# Fitting an antibody to a CENP-V/GFA domain

How does a binder grip a surface where greasy side chains, charges and exposed backbone lie side by side? Every polar group it covers gives up water, and every nonpolar patch has a shape to match. That is the problem posed by this CENP-V/GFA domain-containing protein from Pseudomonadota, and our binder is an antibody Fv.

Target sequence: MHIDGQCHCGQITFEAEIDPETVSVCHCRDCQTLTGSPFRVTAICTKADVKLTAGTPRIYGKRGDNGRMRFQHFCADCGSPLFTSGEGDQEDDWGIRWGSIRQRDKLRPVRQIWCQSAAVWIDAVPLLAGRPQD

Starting design: VH: EVQLQQSGPELVKPGASVKISCKTSGYDLSLAIIYWVKQSLGKSLEWIGGNNIAFDQITYKQFFKGKATLTVDKSSSTAYMELRSLTSEDSAVYYCARLDPHPELLGNFWGQGTSVTVSS VL: DIVMTQSQKFMSTSVGDRVSVTCKSSQNVGKTVAWYQQKPGQSPKALIYSASSRYSGVPDHFTGSGSGTDFTLTISNVQSADLAEYFCQQDYRYPWTFGGGTKLEIK

Structure prediction before any mutation:
């Protein structure tokens, strides 16, 4: 599936080839902090699947529990997260942040991981009082 | 500190090819962008192309497609630009530069330049 | 390609003065502009990224400003060591492009 996307301010744009069946949710606490959300939604792909079309992301590196660096690519102007990538033998292991994909309404999560860290209230969200607009 | 050491001056005949090396020191290249710039005598800087290594993405200015070929050898931390089918219009100083978006090495560092002289 | 225009090719100033080097892009590039200094006989040195952010080690008398299409490098309290040519550059879209340069002459 061919997709395109951007950061919120539009200064960084990209194209990619993704498999919709790779879209996943992660509930881990690092993902919660890095996204500012109860879970991360990411399309999994390889380094070769992604192409920048404008701008250059800033990179933040963090060592995971296995001692490997995981890189977060983001827009330094608006703060939008865009990609994750790995180090060394994980260099081809990439993720695209679902919220930055223009076609995201066609991309539904097919699995979830780190459910033991899921927000205890995640199942209650549909039951909250809601308004169609602010 | 990141330093870029370019190969020495080239004096060549029309039709020949040259391959300019750009050896970097400091951090690993895996997240860097290596780009190349032409400067003819008394003229401005002209971007030739770049290799965004994190994305395996090589881009050329249209005029330099077919003229320049950019490669990188990560194991030796060396980037290369090959210029082919040289003419007198290719006589210039050629710079390599390294842009590092990584927070520990946020920088934009330039080599010393390589003079290429094409004499008929 | 995005054209970067530096309308002044030469500027003359004195030590202690304030000078502004201007740069205009042919289309909106947001803040994705860099500034470079090239002293005579030397390679370029990057001064500014993202229109206004200084690279490490760049003196604070260099100030970048602007967004969209109009950009300025301001040199306050000009020093004799600031004798150089100054280039703007957009890194918004490929191919990246440079301005024509502005040569600063110190009286």
């Amino acid at each position: 599936m061919h997709i395109d996307g951007q950061c919120h301010c539009g200064q960084i744009t990209f194209e990619a080839e993704i498999d919709p069946e790779t879209v996943s949710v992660c509930h881990c606490r690092d993902c919660q902090t890095l996204t500012g959300s109860p879970f991360r939604v990411t399309a999994i792909c390889t380094k070769a699947d992604v192409k920048l079309t404008a701008g250059t992301p800033r990179i933040y590196g963090k060592r995971g529990d296995n001692g490997r660096m995981r890189f977060q690519h983001f827009c330094a102007d608006c703060g939008s997260p865009l990609f994750t990538s790995g180090e060394g033998d994980q260099e081809d292991d990439w993720g695209i942040r679902w919220g930055s994909i223009r076609q995201r309404d066609k991309l539904r999560p097919v699995r979830q991981i780190w459910c033991q860290s899921a927000a205890v209230w995640i199942d209650a969200v549909p039951l909250l009082a809601g308004r169609p607009q602010d | 500190e990141v330093q870029l050491q370019q190969s020495g001056p080239e004096l060549v005949k029309p039709g020949a090819s040259v391959k300019i090396s750009c050896k970097t020191s400091g951090y690993d290249l895996s997240l860097a962008i290596i780009y190349w710039v032409k400067q003819s005598l008394g003229k401005s800087l002209e971007w030739i192309g770049g290799n965004n290594i994190a994305f395996d993405q090589i881009t050329y200015k249209q005029f330099f497609k077919g003229k320049a070929t950019l490669t990188v050898d990560k194991s030796s931390s060396t980037a290369y630009m090959e210029l082919r089918s040289l003419t007198s219009e290719d006589s210039a100083v050629y710079y390599c530069a390294r842009l590092d978006p990584h927070p520990e090495l946020l920088g934009n560092f330039w080599g010393q330049g390589t003079s290429v002289t094409v004499s008929s | 390609d995005i054209v970067m225009t530096q309308s002044q090719k030469f500027m003359s100033t004195s030590v202690g003065d304030r000078v502004s080097v201007t740069c205009k892009s042919s289309q909106n590039v947001g803040k994705t502009v860099a500034w470079y200094q090239q002293k005579p006989g030397q390679s370029p040195k990057a001064l500014i990224y993202s229109a206004s952010s200084r690279y490490s080690g760049v003196p604070d008398h260099f100030t970048g400003s602007g967004s969209g299409t109009d950009f300025t490098l301001t040199i306050s309290n000009v020093q004799s060591a600031d004798l150089a040519e100054y280039f703007c550059q957009q890194d918004y879209r490929y191919p990246w492009t440079f301005g024509g340069g502005t040569k600063l002459e110190i009286k």

All structures and outcomes here are computed, and none is measured. H: and L: mark the binder's heavy and light chains, and residues without a prefix belong to the target. Numbering runs sequentially along each chain, not by an antibody scheme. Each mutant is built from, and compared with, the baseline, meaning the best design so far.

## H:L31N, L:G30D and L:R93H

Problem: H:L31, in CDR-H1, rests on I59 and F71. L:G30, in CDR-L1, grazes Q11, and L:R93, in CDR-L3, lies against A54. Would H:L31N, L:G30D and L:R93H hurt how the binder sticks?

Solution: Yes, they are predicted to hurt. The asparagine only brushes I59 and F71, the histidine finds no lasting partner, and L:K31 loses its hydrogen bond to Q11. The aspartate also brings negative charge near D77. Poorer packing and repulsion may both contribute.

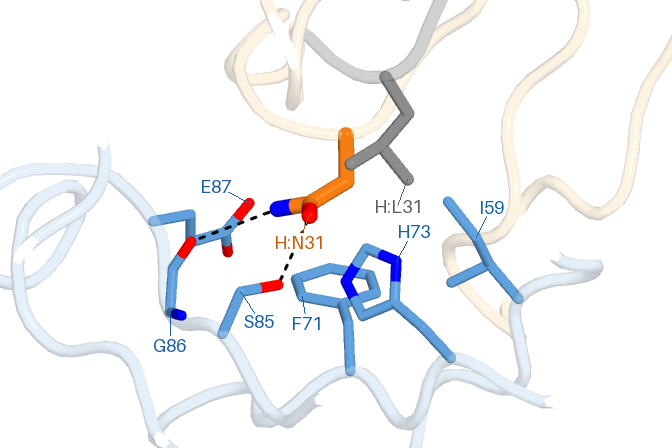
H:L31N beside I59, F71 and H73, with the old side chain gray, the new one orange and target residues blue. Dashes in these pictures mark polar contacts in a single prediction; the text counts only contacts that most of the models share.

## H:Q57D

Problem: H:Q57, in CDR-H2, lies along K51 and L52 and hydrogen-bonds to the L52 backbone. Any binding penalty from H:Q57D?

Solution: Yes, a penalty is predicted. Aspartate hardly reaches either residue, and the hydrogen bond disappears. An acid beside a lysine looks attractive, but this one is shorter than glutamine and lacks its amide donor, which probably matters more.

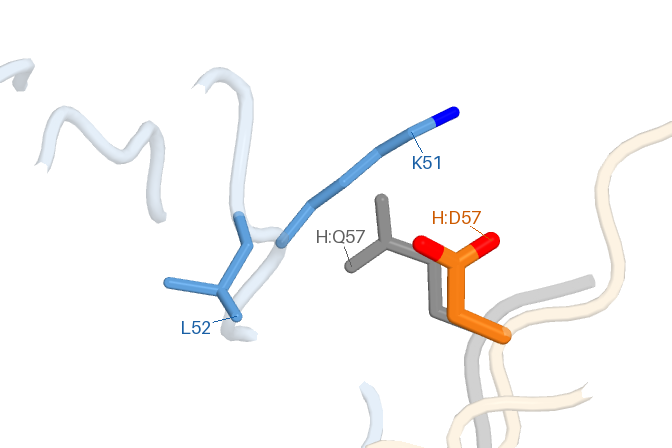
H:Q57D with K51 and L52.

## H:L31S and L:Y94S

Problem: H:L31 covers I59 and F71, while L:Y94, in CDR-L3, just skims L52. Rate H:L31S with L:Y94S: helps, hurts or neutral?

Solution: The pair hurts badly in the prediction, and no reliable binding arrangement emerges. Two small polar side chains offer much less nonpolar surface, a plausible cause, though we cannot apportion the loss.

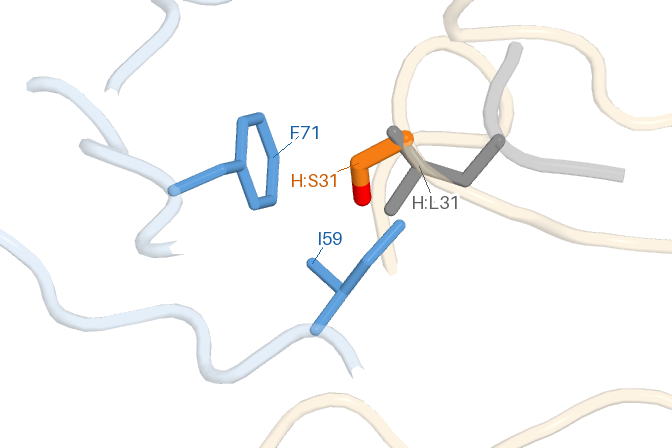
H:L31S with I59 and F71.

## L:R93F

Problem: L:R93 leans on A54. Is L:R93F worth making?

Solution: Not for binding; little change is expected. Phenylalanine leans on A54 too, suggesting that this contact needs no positive charge. H:F55 picks up P57 and L:Y92 bonds to the G10 backbone, without a net benefit. The baseline stays.

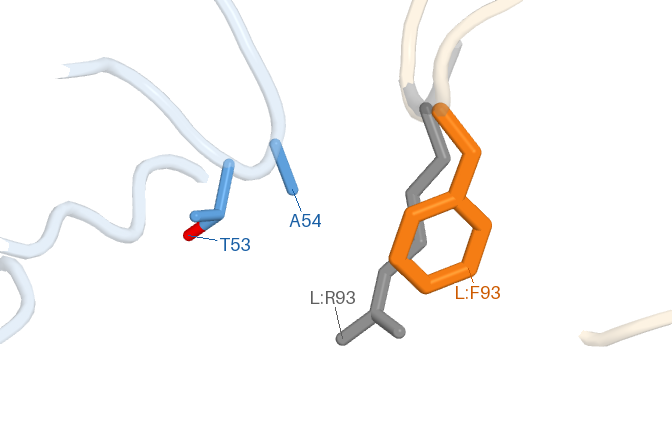
L:R93F with T53 and A54.

## H:L31F, H:N52G and H:D56R

Problem: H:L31 meets I59 and F71. In CDR-H2, H:N52 lightly touches L52 and H:D56 sits against K47. Will H:L31F, H:N52G and H:D56R let the binder engage more strongly?

Solution: No, far less strongly by prediction, with no dependable placement on the target. Arginine could repel K47, and glycine could loosen the loop, but neither idea is tested alone.

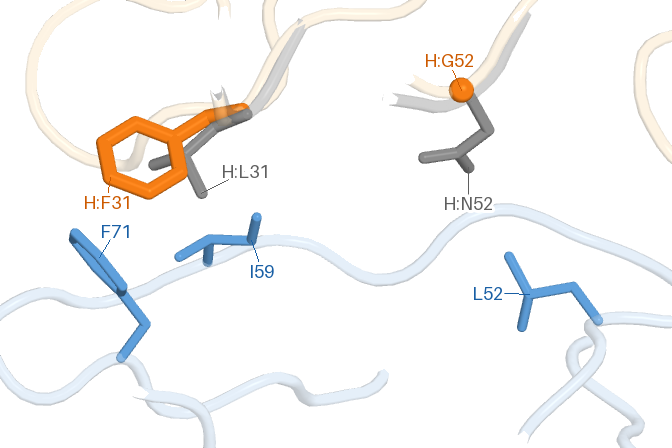
H:L31F and H:N52G with L52, I59 and F71, the mutant laid onto the baseline's pose.

## H:F55D

Problem: H:F55, in CDR-H2, nestles among V50, L52, H73, F83 and W94, all on target strands. Would H:F55D hurt binding?

Solution: Yes, it is predicted to hurt severely, and the modelled complex becomes uncertain. Here a single replacement is responsible. Aspartate probably fails to fill this largely hydrophobic pocket, and burying its charge would be costly.

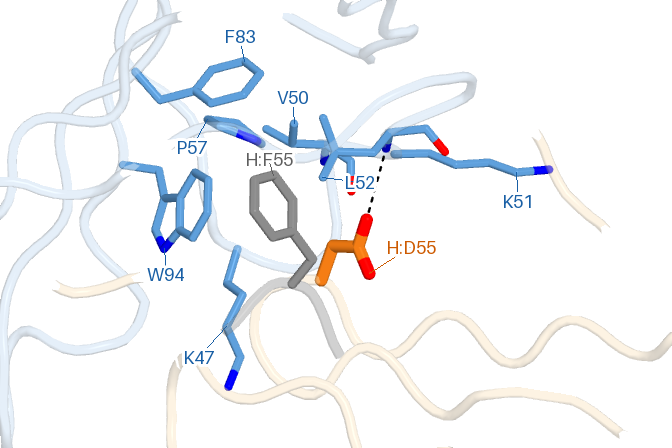
H:F55D with V50, L52, F83 and W94.

## H:A54L, L:Y92N and L:W96N

Problem: H:A54, in CDR-H2, grazes K47 and W94. In CDR-L3, L:Y92 packs against Q11 and A54 and makes a backbone hydrogen bond with G55, while L:W96 brushes T56. Any penalty from H:A54L, L:Y92N and L:W96N?

Solution: Yes, the prediction shows a penalty. Leucine reaches H73 and W94 and bonds to K47 through its backbone, but H:I53 and H:D56 lose their hold on K47, and H:L31 slips off I59. L:N92 barely meets the target, and L:N96 has no steady contact. The scattered losses suggest a shifted fit, with no single culprit established.

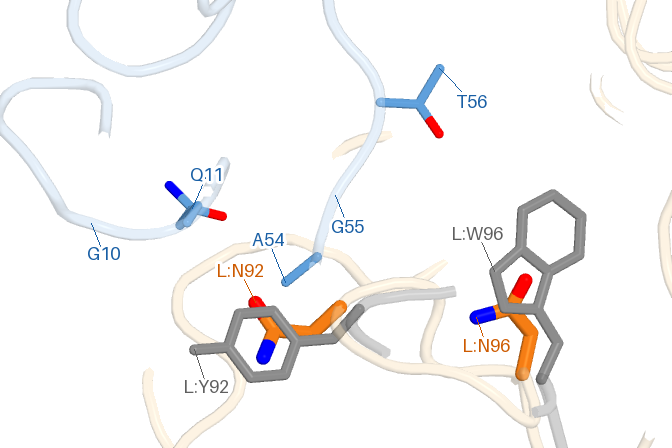
L:Y92N and L:W96N with Q11, A54, G55 and T56.

## H:F55A, H:L106I and L:Y92T

Problem: H:F55 fills its pocket, H:L106 in CDR-H3 rests on R58, and L:Y92 meets Q11, A54 and G55. Do H:F55A, H:L106I and L:Y92T help, hurt or do nothing?

Solution: They are predicted to hurt greatly, leaving no convincing bound structure. Alanine would leave most of the pocket empty. That fits the aspartate result, although the other replacements may share the blame.

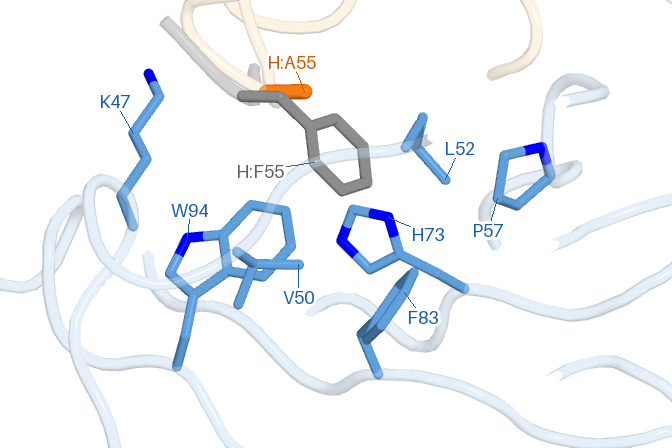
H:F55A with V50, L52, H73, F83 and W94.

## H:D56V, L:T32I and L:D91V

Problem: H:D56 touches K47, L:T32 in CDR-L1 touches Q11, and L:D91 in CDR-L3 skims G55. Are H:D56V, L:T32I and L:D91V worth it?

Solution: Probably not; binding is predicted to fall steeply, and no trustworthy pose is found. All three exchange polar groups for branched hydrocarbon, which may suit these polar neighbors poorly or disturb the binder's loops.

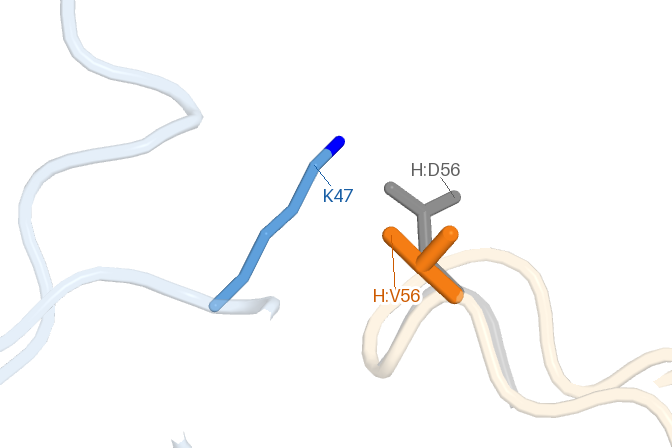
H:D56V with K47.

## H:H102A

Problem: H:H102, in CDR-H3, makes only glancing contact with I59. Will H:H102A let the binder engage more strongly?

Solution: Yes, more strongly, according to the prediction. Alanine's contact with I59 is just as faint, so the contacts do not explain the gain. Perhaps a smaller side chain lets the loop settle more easily. This mutant becomes the baseline.

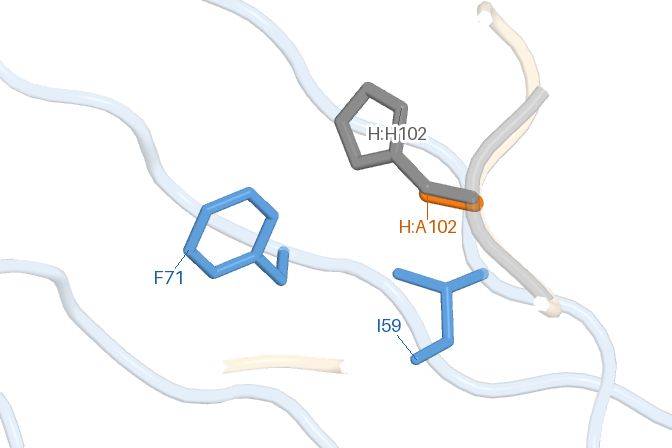
H:H102A with I59 and F71.

## H:A54V, L:G30F and L:Y92N

Problem: H:A54 grazes K47 and W94, and L:G30 grazes Q11. L:Y92 lies on Q11 and A54, its backbone bonded to G55. Would H:A54V, L:G30F and L:Y92N hurt binding?

Solution: No, they are predicted to help, and all three enter the baseline. Valine packs against H73 and W94, and phenylalanine covers G10 and Q11. Asparagine keeps the G55 bond and adds one to the Q11 backbone. The new contacts apparently outweigh the lost hydrogen bonds from H:I53 to K47 and L:K31 to Q11. Notice that L:Y92N also appeared in a losing mutant: we are judging combinations.

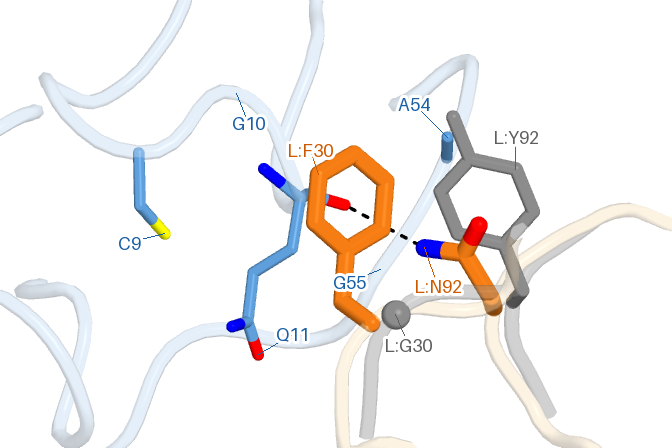
L:Y92N and L:G30F with G10, Q11, A54 and G55.

## L:F30G, L:T32S and L:R93K

Problem: L:F30 covers G10 and Q11, L:T32 now only brushes Q11, and L:R93 rests on A54. Any penalty from L:F30G, L:T32S and L:R93K?

Solution: Yes, a computed penalty. Serine gains a hydrogen bond to Q11, but glycine gives up the ring's packing and lysine scarcely touches A54. The new bond seems too little to repay the lost surface.

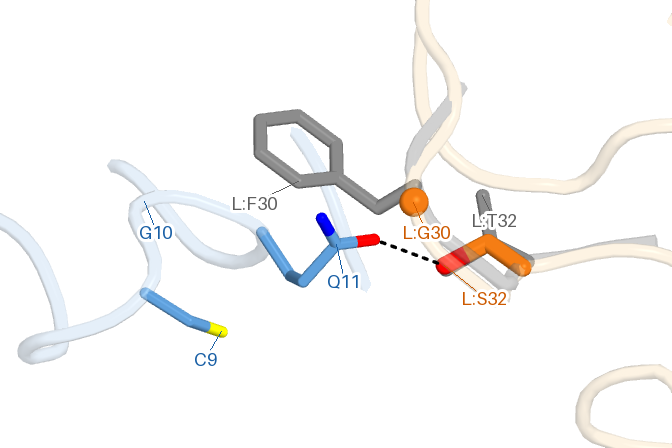
L:F30G and L:T32S with C9, G10 and Q11.

## H:L31F, H:F55Y and L:F30Y

Problem: H:L31 sits on I59 and F71, H:F55 in its pocket, and L:F30 on G10 and Q11. Rate H:L31F, H:F55Y and L:F30Y: helpful, harmful or neutral?

Solution: Neutral in the prediction, so the baseline stands. Each new ring keeps its predecessor's partners, and H:Y55 adds P57 and a hydrogen bond to H73. Elsewhere, gains and losses mix, with H:V54 leaving H73. Aromatic rings appear acceptable at all three positions, so H:L31F need not have caused the earlier steep loss.

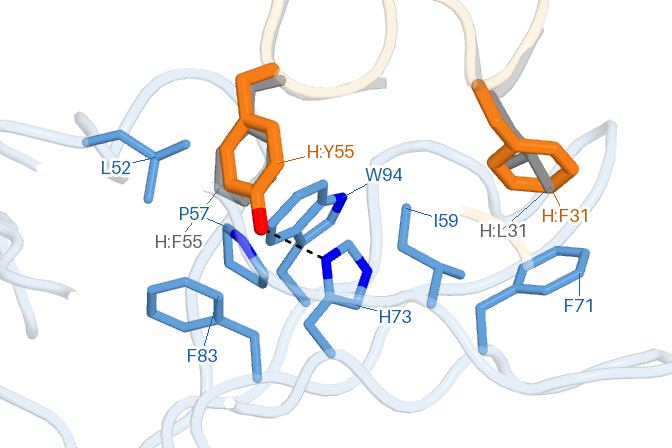
H:F55Y and H:L31F with L52, I59, F71, H73, F83 and W94.

## H:L105P

Problem: H:L105, in CDR-H3, has no persistent target contact. Is H:L105P worth trying?

Solution: Not for binding, which is expected to stay about level. Proline also stays clear of the target, although nearby H:P103 gains packing against I59 and Y60. The loop seems to tolerate the constraint, and the baseline is unchanged.

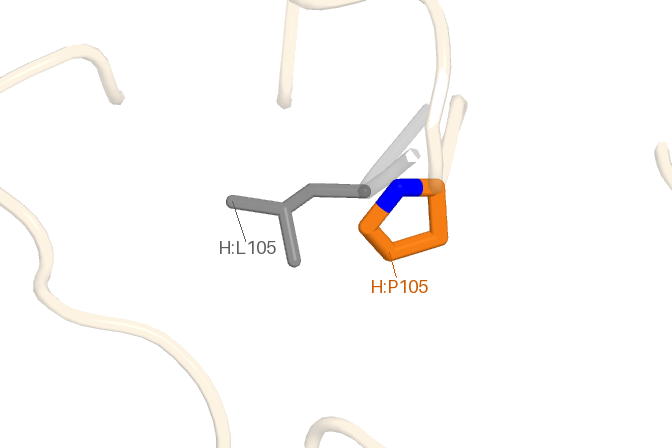
H:L105P, with no target residue close enough to be drawn.

## L:F30L and L:D91G

Problem: L:F30 spans G10 and Q11, and L:D91 skims G55. Will L:F30L and L:D91G strengthen engagement?

Solution: No, weaker engagement is predicted. Leucine keeps Q11 but loses G10, and glycine still only skims G55. L:T32 gains a hydrogen bond to Q11 while L:N92 loses its own. A flat ring may cover this loop better, though the glycine could also unsettle CDR-L3.

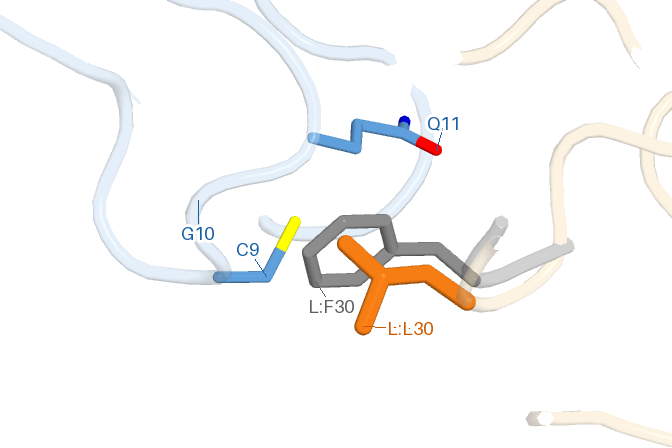
L:F30L with C9, G10 and Q11.

## H:Q57Y and L:N92E

Problem: H:Q57 packs along K51 and L52 and bonds to the L52 backbone. L:N92 bonds to the backbones of Q11 and G55. Would H:Q57Y and L:N92E hurt binding?

Solution: Yes, they are predicted to hurt a great deal. Tyrosine barely meets L52. Glutamate keeps the G55 bond and packs against Q11, but no longer bonds to it. New backbone bonds from H:I53 and H:V54 to K47 do not compensate. Both replacements remove an amide that bonds to target backbone, a likely cost, and the loss at H:57 echoes H:Q57D.

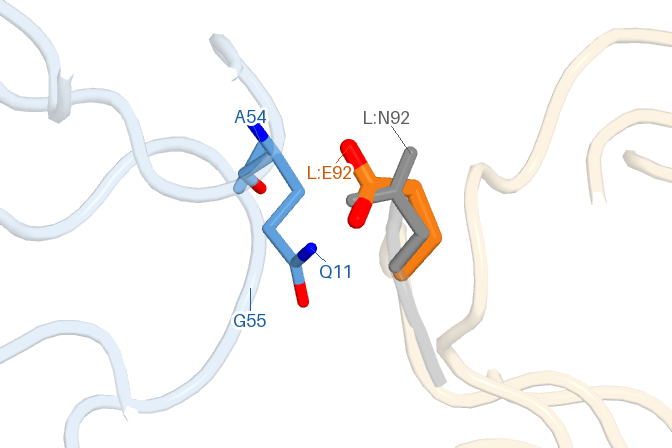
L:N92E with Q11, A54 and G55.

## H:P103S and H:N108E

Problem: In CDR-H3, H:P103 just touches I59, and H:N108 has no steady partner on the target. Any penalty from H:P103S and H:N108E?

Solution: None; the prediction shows a bonus, and both are kept. Serine packs against R58 and forms a backbone-to-backbone hydrogen bond with I59. Unlike proline, it has a backbone NH and more freedom to align with that strand, which may explain the gain. Glutamate makes no lasting contact, but an indirect contribution remains possible. Meanwhile, L:T32 packs against Q11 and L:N92 loses its bond there.

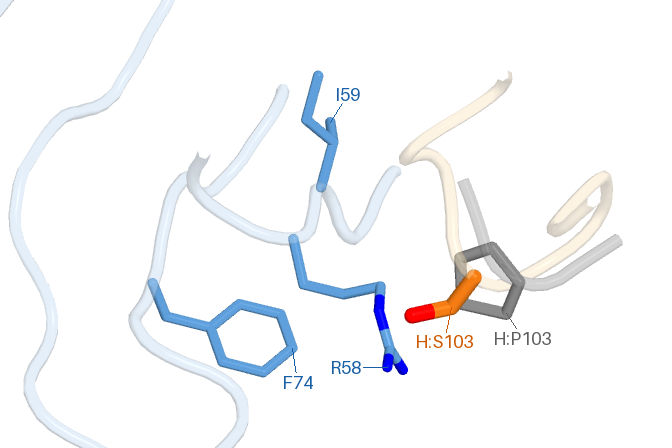
H:P103S with R58, I59 and F74.

## What this target wants from a binder

The best design carries H:A54V, H:H102A, H:P103S, H:N108E, L:G30F and L:Y92N. It is predicted to bind far better than the start, with a confidently modelled interface.

Final design: VH: EVQLQQSGPELVKPGASVKISCKTSGYDLSLAIIYWVKQSLGKSLEWIGGNNIVFDQITYKQFFKGKATLTVDKSSSTAYMELRSLTSEDSAVYYCARLDPASELLGEFWGQGTSVTVSS VL: DIVMTQSQKFMSTSVGDRVSVTCKSSQNVFKTVAWYQQKPGQSPKALIYSASSRYSGVPDHFTGSGSGTDFTLTISNVQSADLAEYFCQQDNRYPWTFGGGTKLEIK

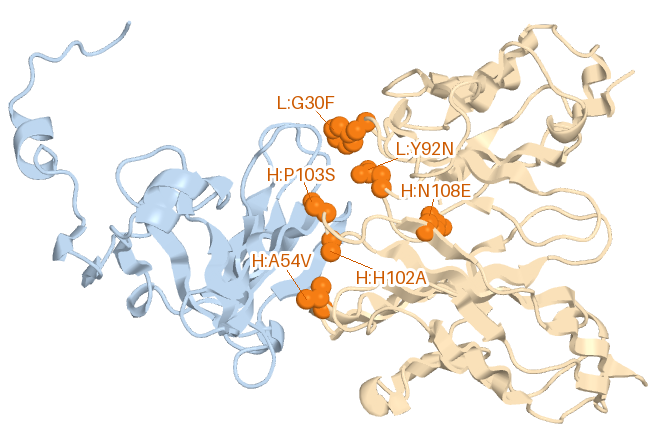
The whole final complex, with the target pale blue, the binder pale orange and side chains that differ from the start as orange spheres.

The predictions favor an aromatic ring at H:55, in the pocket of V50, L52, H73, F83 and W94, with valine beside it at H:54. They favor glutamine at H:57 for the L52 backbone and a sizeable hydrophobic residue at H:31 over I59 and F71. In CDR-H3, they favor alanine at H:102 and backbone pairing with I59 through H:P101 and H:S103, with H:L106 against R58.

On the light chain, the favored designs place a ring at L:30 over G10 and Q11, keep the L:92 backbone bonded to G55, and cover A54 with arginine or phenylalanine at L:93.

The clearest things to avoid are aspartates at H:55 and H:57, each predicted to weaken binding on its own. Evidence from combined replacements also argues against small polar residues at H:31, an acid at L:30 near D77, and removing H:D56 beside K47 or L:D91 beside G55.